Student: A tryptophan in a loop stands out at this site on the target, a DUF6950 domain-containing protein from Pseudomonadota. The binder is a 94-residue minibinder.

Target: MACAVTPDRVMAEVERVMSRPFEWGPRDCCSAACDVFAALWGFDPMARFRGYRGARDALRLMADGGGLPKLCAQVSRETGLIEGHAPGGFGLTAIEGLPSLLICITPGTWAGKTLRGFALVRSADKGWCLAQTASDLDRPSGLCRPA

Starting binder: MSTISADTLLQMLARQLGMTLDPADSPEDRRRARRMLAEFLREVGLEDVADDVERIDEGDVSVDEAERLLEEIEDSGAAERVAERYGHDARLAA

In silico complex, binder last:
């Protein structure tokens, strides 16, 4: 069974992932947050966008998607996330004036990548998280059997 | 044609330099931020980029123009010079 996603575990992953210097592509505000999310939940909300390099590619990707808010909403629908604030979810706000993807430590406390580390902020207007539903053990697995 | 806001571009340019630029809350603050960023770009030897930044108006900027500005900063190596002269997490204050 996967370990519980608690505020302490989320903070540990934030510290591990976001402590390195900012780099467009491997450690920007979006890719760092999604690395934390993937470490917690086992899937990457931005998987189909990975592989870009440099600020130019990041800019083009955001612009083609209609901006970060629209990309977040689209990704959330594609991956089955719901709107909400929960530890390990992601959210959206500005960090030092730059629109950024955040990771929820606990409702009311969010982490986002900065130039040399991360910053904690009090709010995100929109957040997305896994539905608080029964565990995968409650779901019948008859159609999706292990190989 | 894809565009981004002038505010977002200014923040991306500052981040590309390894600098923090105070967010603009008004058109007047945006003009001041543009002027301060342009002056800084000239100090680090990027006069052509500085001129282009000063021409950024209050609307949206084409992605092609934004890409060109970001690439010029990247190719110049200015971020390393900024880190040497001002240290990390330097801030441009209004």
């Amino acid at each position: 069974m996967a370990c519980a996603v608690t505020p302490d575990r989320v903070m540990a992953e934030v510290e591990r992932v976001m402590s390195r210097p900012f780099e467009w592509g491997p450690r920007d505000c979006c890719s760092a947050a999604c690395d934390v999310f993937a470490a917690l939940w086992g899937f990457d909300p931005m998987a189909r966008f990975r592989g870009y390099r440099g600020a130019r590619d990041a800019l083009r990707l955001m612009a083609d998607g209609g901006g970060l808010p629209k990309l977040c909403a689209q990704v959330s629908r594609e991956t089955g996330l719901i709107e909400g604030h929960a530890p390990g979810g992601f959210g959206l706000t500005a960090i030092e004036g730059l629109p950024s993807l955040l990771i929820c430590i606990t409702p009311g406390t969010w982490a986002g990548k900065t130039l040399r580390g991360f910053a904690l902020v009090r709010s995100a207007d929109k957040g997305w998280c896994l539905a608080q539903t029964a565990s995968d053990l409650d779901r019948p697995s008859g159609l999706c059997r292990p190989a | 044609m894809s565009t981004i806001s002038a505010d977002t571009l200014l923040q991306m340019l500052a981040r590309q330099l390894g600098m923090t630029l105070d967010p603009a809350d008004s058109p007047e603050d945006r003009r001041r931020a543009r002027r301060m960023l342009a002056e800084f770009l000239r100090e680090v030897g990027l006069e052509d980029v500085a001129d282009d930044v000063e021409r950024i108006d209050e609307g949206d900027v084409s992605v092609d123009e934004a890409e060109r500005l970001l690439e010029e900063i990247e190719d110049s190596g200015a971020a390393e010079r900024v880190a040497e002269r001002y240290g990390h997490d330097a801030r441009l204050a209004a």

What surrounds that tryptophan?

Tutor: The target's Trp24 shares the site with hydrophobic Phe22, Leu59, Leu98 and Leu115, and charged Arg56, Arg60 and Glu96. The binder approaches mainly with its first and fourth helices. All structures and binding changes here are computed, and no measurement confirms them.

Student: In the binder's fourth helix, Ala66 grazes the target's Leu59. What does Ala66Leu do?

Tutor: Predicted binding is reduced, and the complex has no reliable placement. Leucine may need more room than is available.

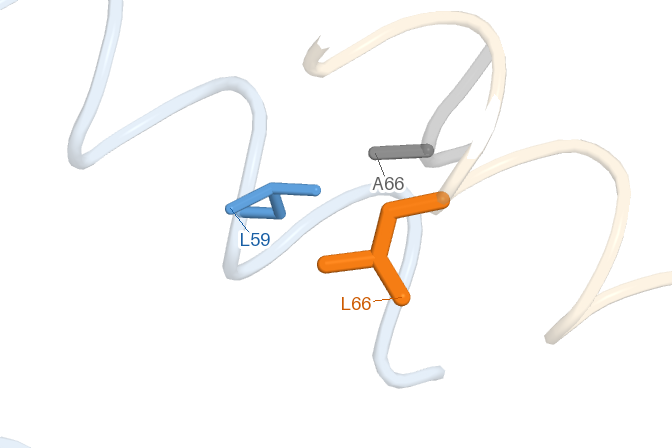
Ala66Leu beside the target's Leu59, with the old side chain gray, the new one orange and target residues blue. Each close-up shows one of several predicted models, with close polar atoms joined by dashes; the text counts only contacts that most of the models share.

Student: Next door, Glu67 lies against the target's Arg56 and forms a salt bridge with Arg60. What about Glu67Phe?

Tutor: It scores far below the starting design, with no dependable pose. A rigid aromatic ring may fit poorly here, besides giving up the charge pair.

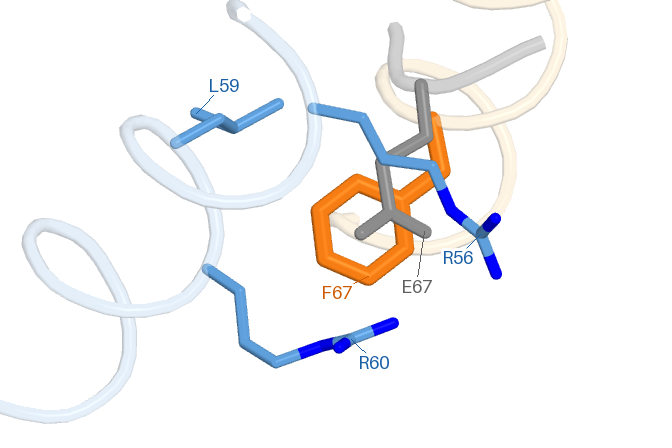
Glu67Phe with the target's Arg56, Leu59 and Arg60.

Student: One candidate combines Arg15Gln, Asp51Leu, Asp75Glu and His88Leu. Only Arg15, in the first helix, has steady contacts, touching the target's Phe22, Trp24, Leu98 and Leu115 and pairing with Glu96.

Tutor: The combination is expected to reduce affinity, and its placement is uncertain. Losing arginine's reach and charge could matter, but no substitution is isolated.

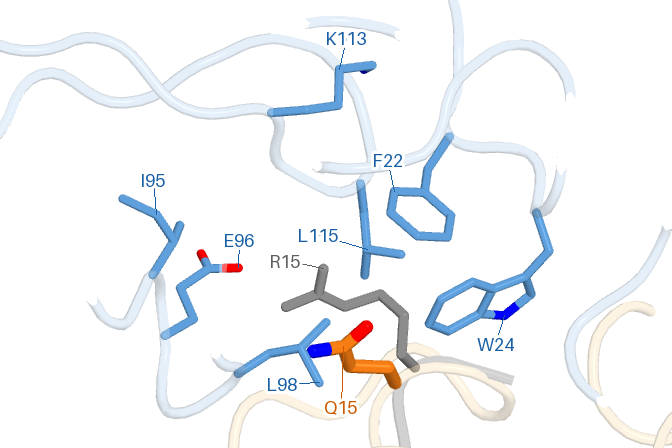
Arg15Gln overlaid on the earlier pose, near the target's Phe22, Trp24, Glu96, Leu98 and Leu115.

Student: Gln11, also in the first helix, rests on the target's Gly97 and Leu98. And Gln11His?

Tutor: Predicted binding is essentially unchanged. Histidine keeps those contacts and hydrogen-bonds to the target's Glu96 backbone, perhaps gaining little over bonding with water. Gln11 stays.

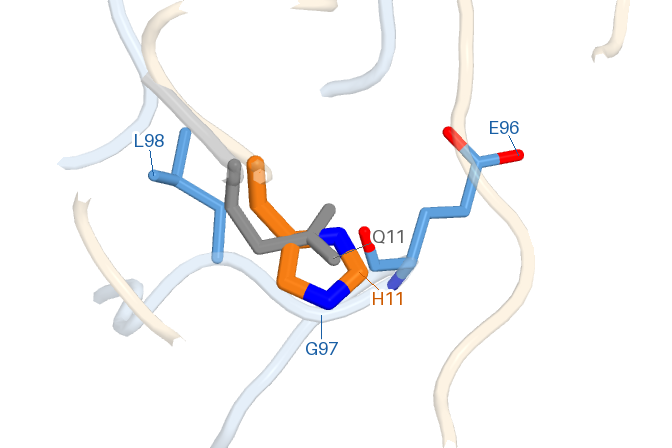
Gln11His with the target's Glu96, Gly97 and Leu98.

Student: Gln16, on the same helix, only brushes the target's Trp24 and Ala55. How does Gln16Tyr fare?

Tutor: Predicted binding is sharply reduced, and no convincing pose emerges. The large ring probably crowds this spot.

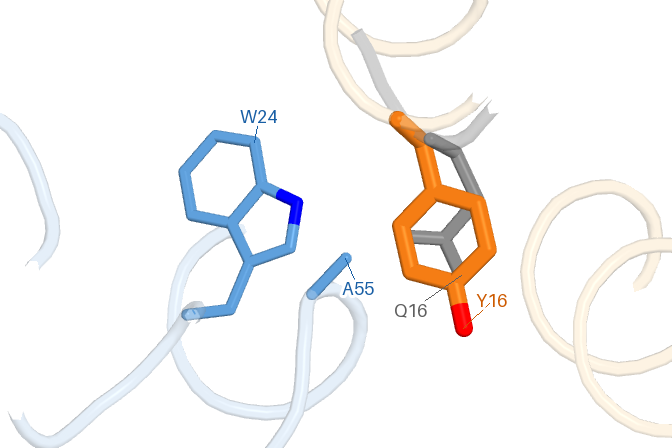
Gln16Tyr overlaid on the earlier pose, beside the target's Trp24 and Ala55.

Student: And Gln16Ala, at that same light contact?

Tutor: It is expected to enhance affinity greatly and becomes the best design so far. Alanine still just brushes those residues, but the binder's Leu70 gains the target's Arg56, and Glu74 meets Gly54 and hydrogen-bonds to the Ala55 backbone. The binder's Val63 loses the target's Arg60. A small side chain plausibly lets the fourth helix settle more snugly.

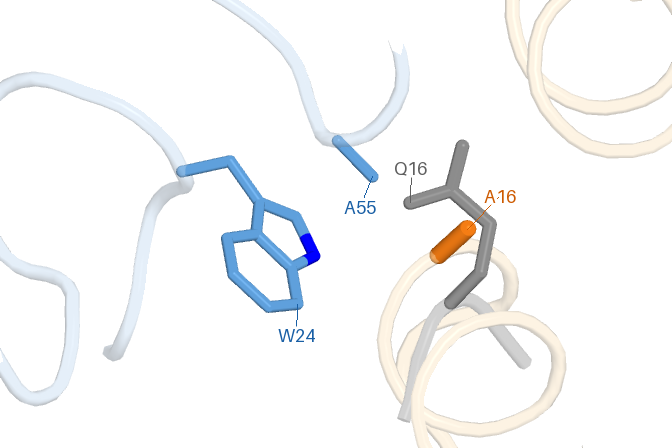
Gln16Ala with the target's Trp24 and Ala55.

Student: With Ala16 in place, the binder's Arg15 lies against the target's Phe22 and Trp24. What of Arg15Lys?

Tutor: It scores far below the best design so far. Lysine keeps both contacts and, like the binder's Met12, gains the target's Leu98, while the binder's Pro23 loses the target's Glu96. Those shifts hardly explain so large a drop.

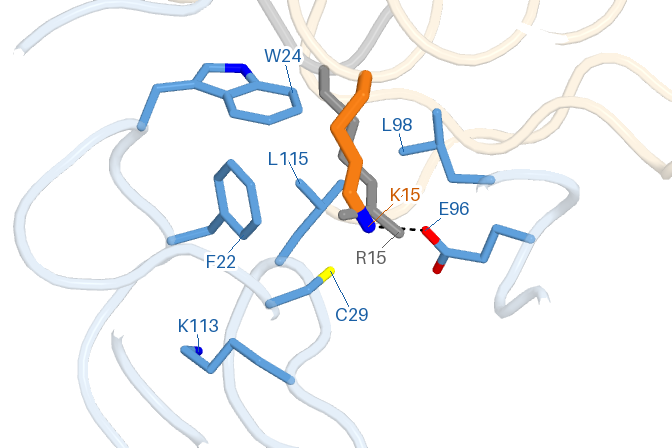
Arg15Lys near the target's Phe22, Trp24, Glu96, Leu98 and Leu115.

Student: Suppose Arg15Lys comes with Ala24Pro, Phe40Arg and Glu67Leu. The binder's Ala24, in a loop, and Phe40, in the second helix, have no steady target contacts. Glu67 touches the target's Arg56 and pairs with Arg60.

Tutor: Predicted binding is improved, and all four are carried forward. Leu67 meets the target's Arg56, Leu59 and Arg60, while Lys15 touches Phe22, Trp24 and Leu98. Pro24 and Arg40 stay off the target. Elsewhere, the binder's Met1 gains the target's Gly67 and Asp89 gains Leu115, but Val63 loses Leu59 and Asp64 loses its salt bridge to Arg60.

Leucine may suit the nonpolar stems of the arginines better than phenylalanine does. Since lysine alone scores poorly, its companions apparently compensate, but none can take individual credit.

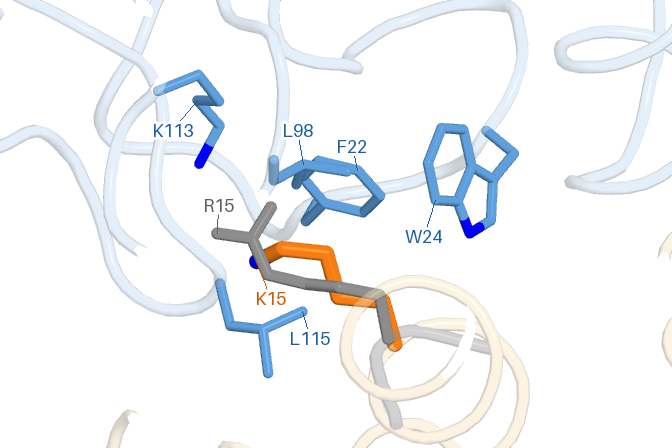
Arg15Lys in the combined candidate, near the target's Phe22, Trp24, Leu98 and Leu115.

Student: The binder's loop residue Asp89 touches the target's Leu115 and Arg116, with a backbone hydrogen bond to the latter. What does Asp89Glu do?

Tutor: It scores about level with the best design so far, and Asp89 stays. Glutamate keeps only the contact with the target's Arg116, suggesting the others contribute little.

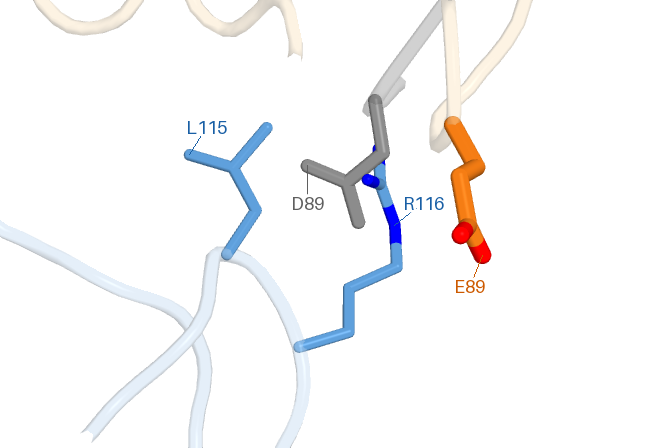
Asp89Glu with the target's Leu115 and Arg116.

Student: In the fourth helix, Glu74 sits against the target's Gly54 and Ala55 and hydrogen-bonds to the backbone of Ala55 and Arg56. What about Glu74Asp?

Tutor: Predicted binding is greatly reduced, leaving the pose unresolved. Aspartate has the same charge but is one carbon shorter, so it may fall short of that backbone.

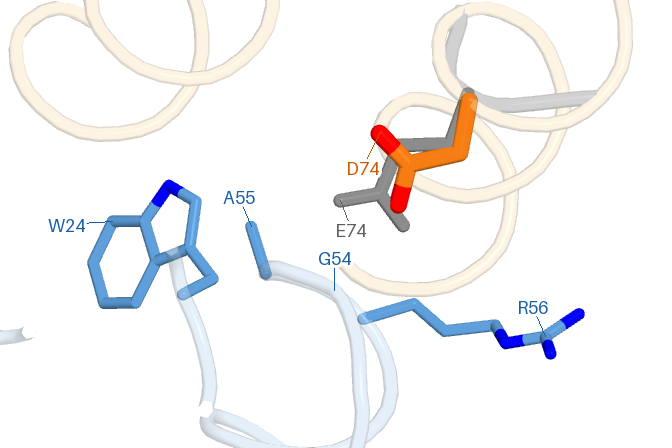
Glu74Asp overlaid on the earlier pose, near the target's Trp24, Gly54, Ala55 and Arg56.

Student: Asp7, in the first helix, skims the target's Gly97. And Asp7Lys?

Tutor: That charge reversal is expected to reduce affinity sharply, and no trustworthy arrangement appears. So faint a contact doesn't explain the loss.

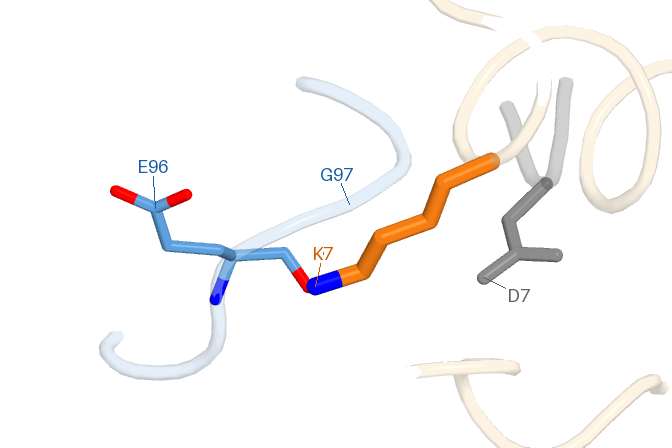
Asp7Lys near the target's Glu96 and Gly97.

Student: Back at Glu74, with its hydrogen bonds to the target's backbone, how does Glu74Val fare?

Tutor: It scores far below the best design so far, without a settled pose. Valine's side chain cannot hydrogen-bond and suits helices poorly. Together with aspartate, it suggests this position needs both reach and a hydrogen-bond acceptor.

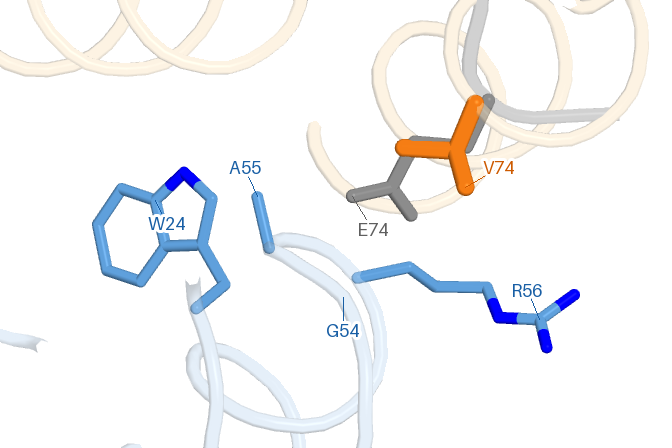
Glu74Val overlaid on the earlier pose, near the target's Trp24, Gly54, Ala55 and Arg56.

Student: Take Lys15Asp, Thr20Met, Pro23Leu and Glu74Met together. Lys15 touches the target's Phe22, Trp24 and Leu98, and Glu74 holds its backbone at Ala55 and Arg56. In the binder's loop, Thr20 grazes the target's Leu115 and Pro23 rests on Glu96.

Tutor: Predicted binding is strongly reduced, and the placement is unreliable. Aspartate brings a short, charged group to a hydrophobic patch, and methionine is a poor acceptor for the backbone bonds. Either could contribute, as could the loop substitutions.

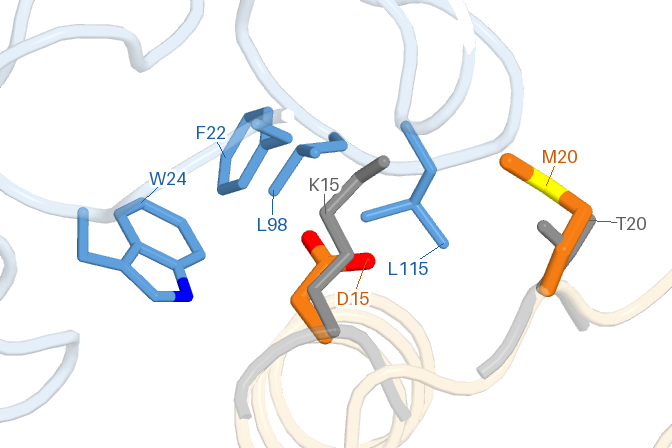
Lys15Asp and Thr20Met overlaid on the earlier pose, near the target's Phe22, Trp24, Leu98 and Leu115.

Student: What about Thr8Asp, Gln11Arg, Ala16Glu and Leu67Met? In the first helix, Thr8 hydrogen-bonds to the target's Gly97 backbone and touches Pro99, Gln11 meets Leu98, and Ala16 brushes Trp24 and Ala55. Leu67 covers the target's Arg56, Leu59 and Arg60.

Tutor: This candidate scores far below the best design so far and has no clear pose. Glutamate restores bulk at position 16, and aspartate removes the hydroxyl at position 8. Both are plausible causes, though neither is isolated.

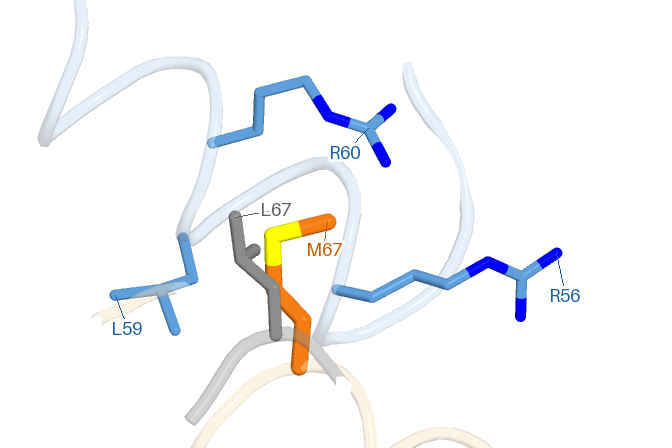
Leu67Met with the target's Arg56, Leu59 and Arg60.

Student: The binder's Asp22 sits in a loop with no steady target contact. What does Asp22Pro do?

Tutor: It is expected to enhance affinity and is kept. Proline makes no steady contact either, but the binder's Lys15 gains the target's Leu115, Pro24 gains Glu96, and Val63 regains Leu59. The binder's Glu71 loses its salt bridge to the target's Arg56, and Asp89 no longer rests against Leu115 and Arg116. Proline may stiffen the loop in a helpful shape.

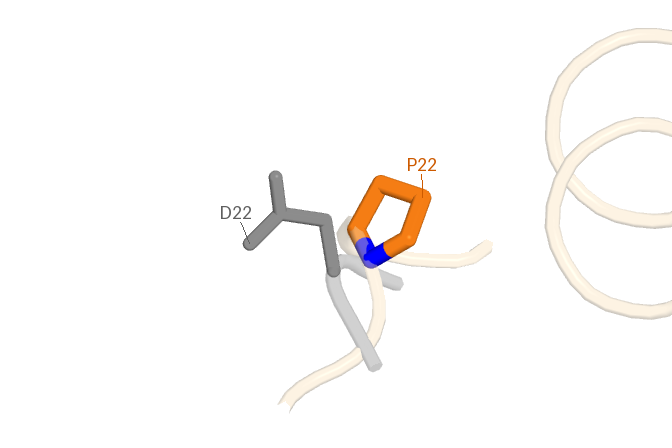
Asp22Pro, with no target residue close enough to be drawn.

Student: Leu70, in the fourth helix, nestles against the target's Ala55, Arg56 and Leu59. And Leu70Pro?

Tutor: Predicted binding is heavily reduced, with no credible pose. Proline lacks the backbone NH a helix uses, so it probably distorts this one while removing a hydrophobic contact.

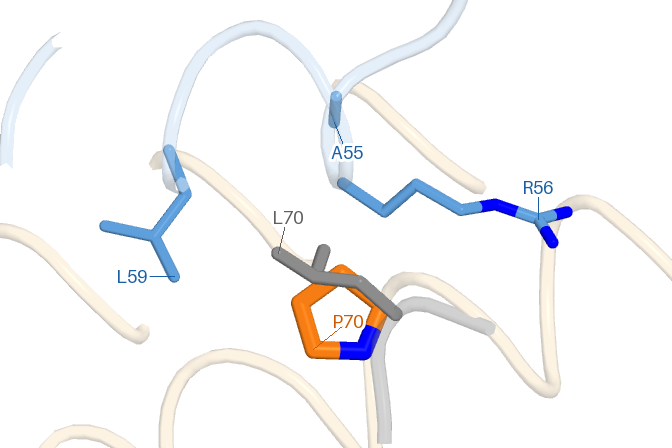
Leu70Pro overlaid on the earlier pose, beside the target's Ala55, Arg56 and Leu59.

Student: Consider Lys15Gln, Leu67Met, Leu70Val and Glu71Asp. Lys15 touches the target's Phe22, Trp24, Leu98 and Leu115. The two leucines span its Ala55, Arg56, Leu59 and Arg60, while Glu71 touches Arg56 and pairs with Arg60.

Tutor: Together they are expected to reduce affinity greatly, and the complex is poorly defined. Shorter side chains at 15, 70 and 71 may loosen both helices' hold, but their effects can't be separated.

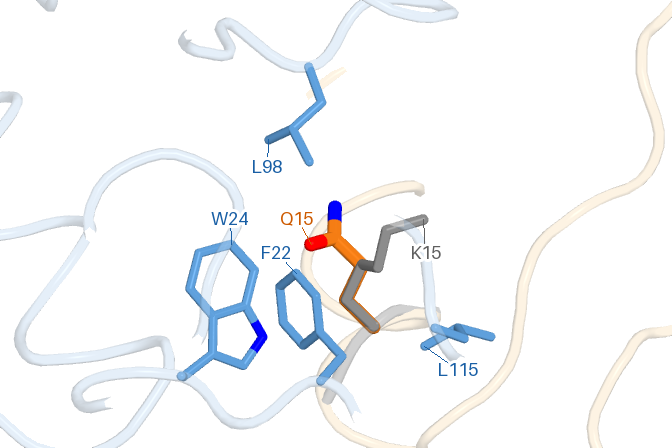
Lys15Gln overlaid on the earlier pose, near the target's Phe22, Trp24, Leu98 and Leu115.

Student: Which design is best overall?

Tutor: The one carrying Arg15Lys, Gln16Ala, Asp22Pro, Ala24Pro, Phe40Arg and Glu67Leu. It scores far above the start, and its predicted interface is confident.

Final binder: MSTISADTLLQMLAKALGMTLPPPDSPEDRRRARRMLAERLREVGLEDVADDVERIDEGDVSVDEALRLLEEIEDSGAAERVAERYGHDARLAA

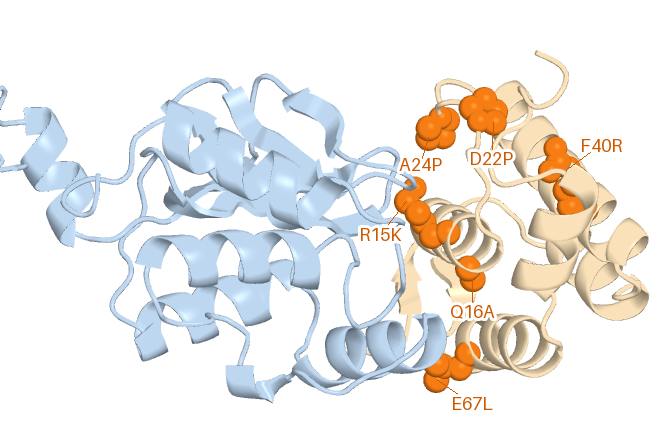
The final complex, with the target pale blue, the binder pale orange and side chains that differ from the start as orange spheres.

Student: What does this target want from a binder?

Tutor: On the first helix, the predictions favor a small residue at 16, beside the target's Trp24 and Ala55. Hydrophobic Met12 covers the target's Trp24 and Leu59, and Thr8 hydrogen-bonds to its Gly97 backbone. Position 15 seems to need a long, basic side chain across the target's Phe22, Trp24, Leu98 and Leu115, with lysine favored only alongside its companion substitutions. Proline suits position 22 in the following loop.

On the fourth helix, the favored design lays Val63, Leu67 and Leu70 around the target's Leu59, while Glu71 and Asp75 pair with its Arg60 and Arg56. Glu74 appears especially important, reaching the target's backbone at Ala55 and Arg56.

The predictions argue against bulk at binder positions 16 and 66, phenylalanine at 67, lysine at 7, proline at 70, and a shorter or nonpolar side chain at 74.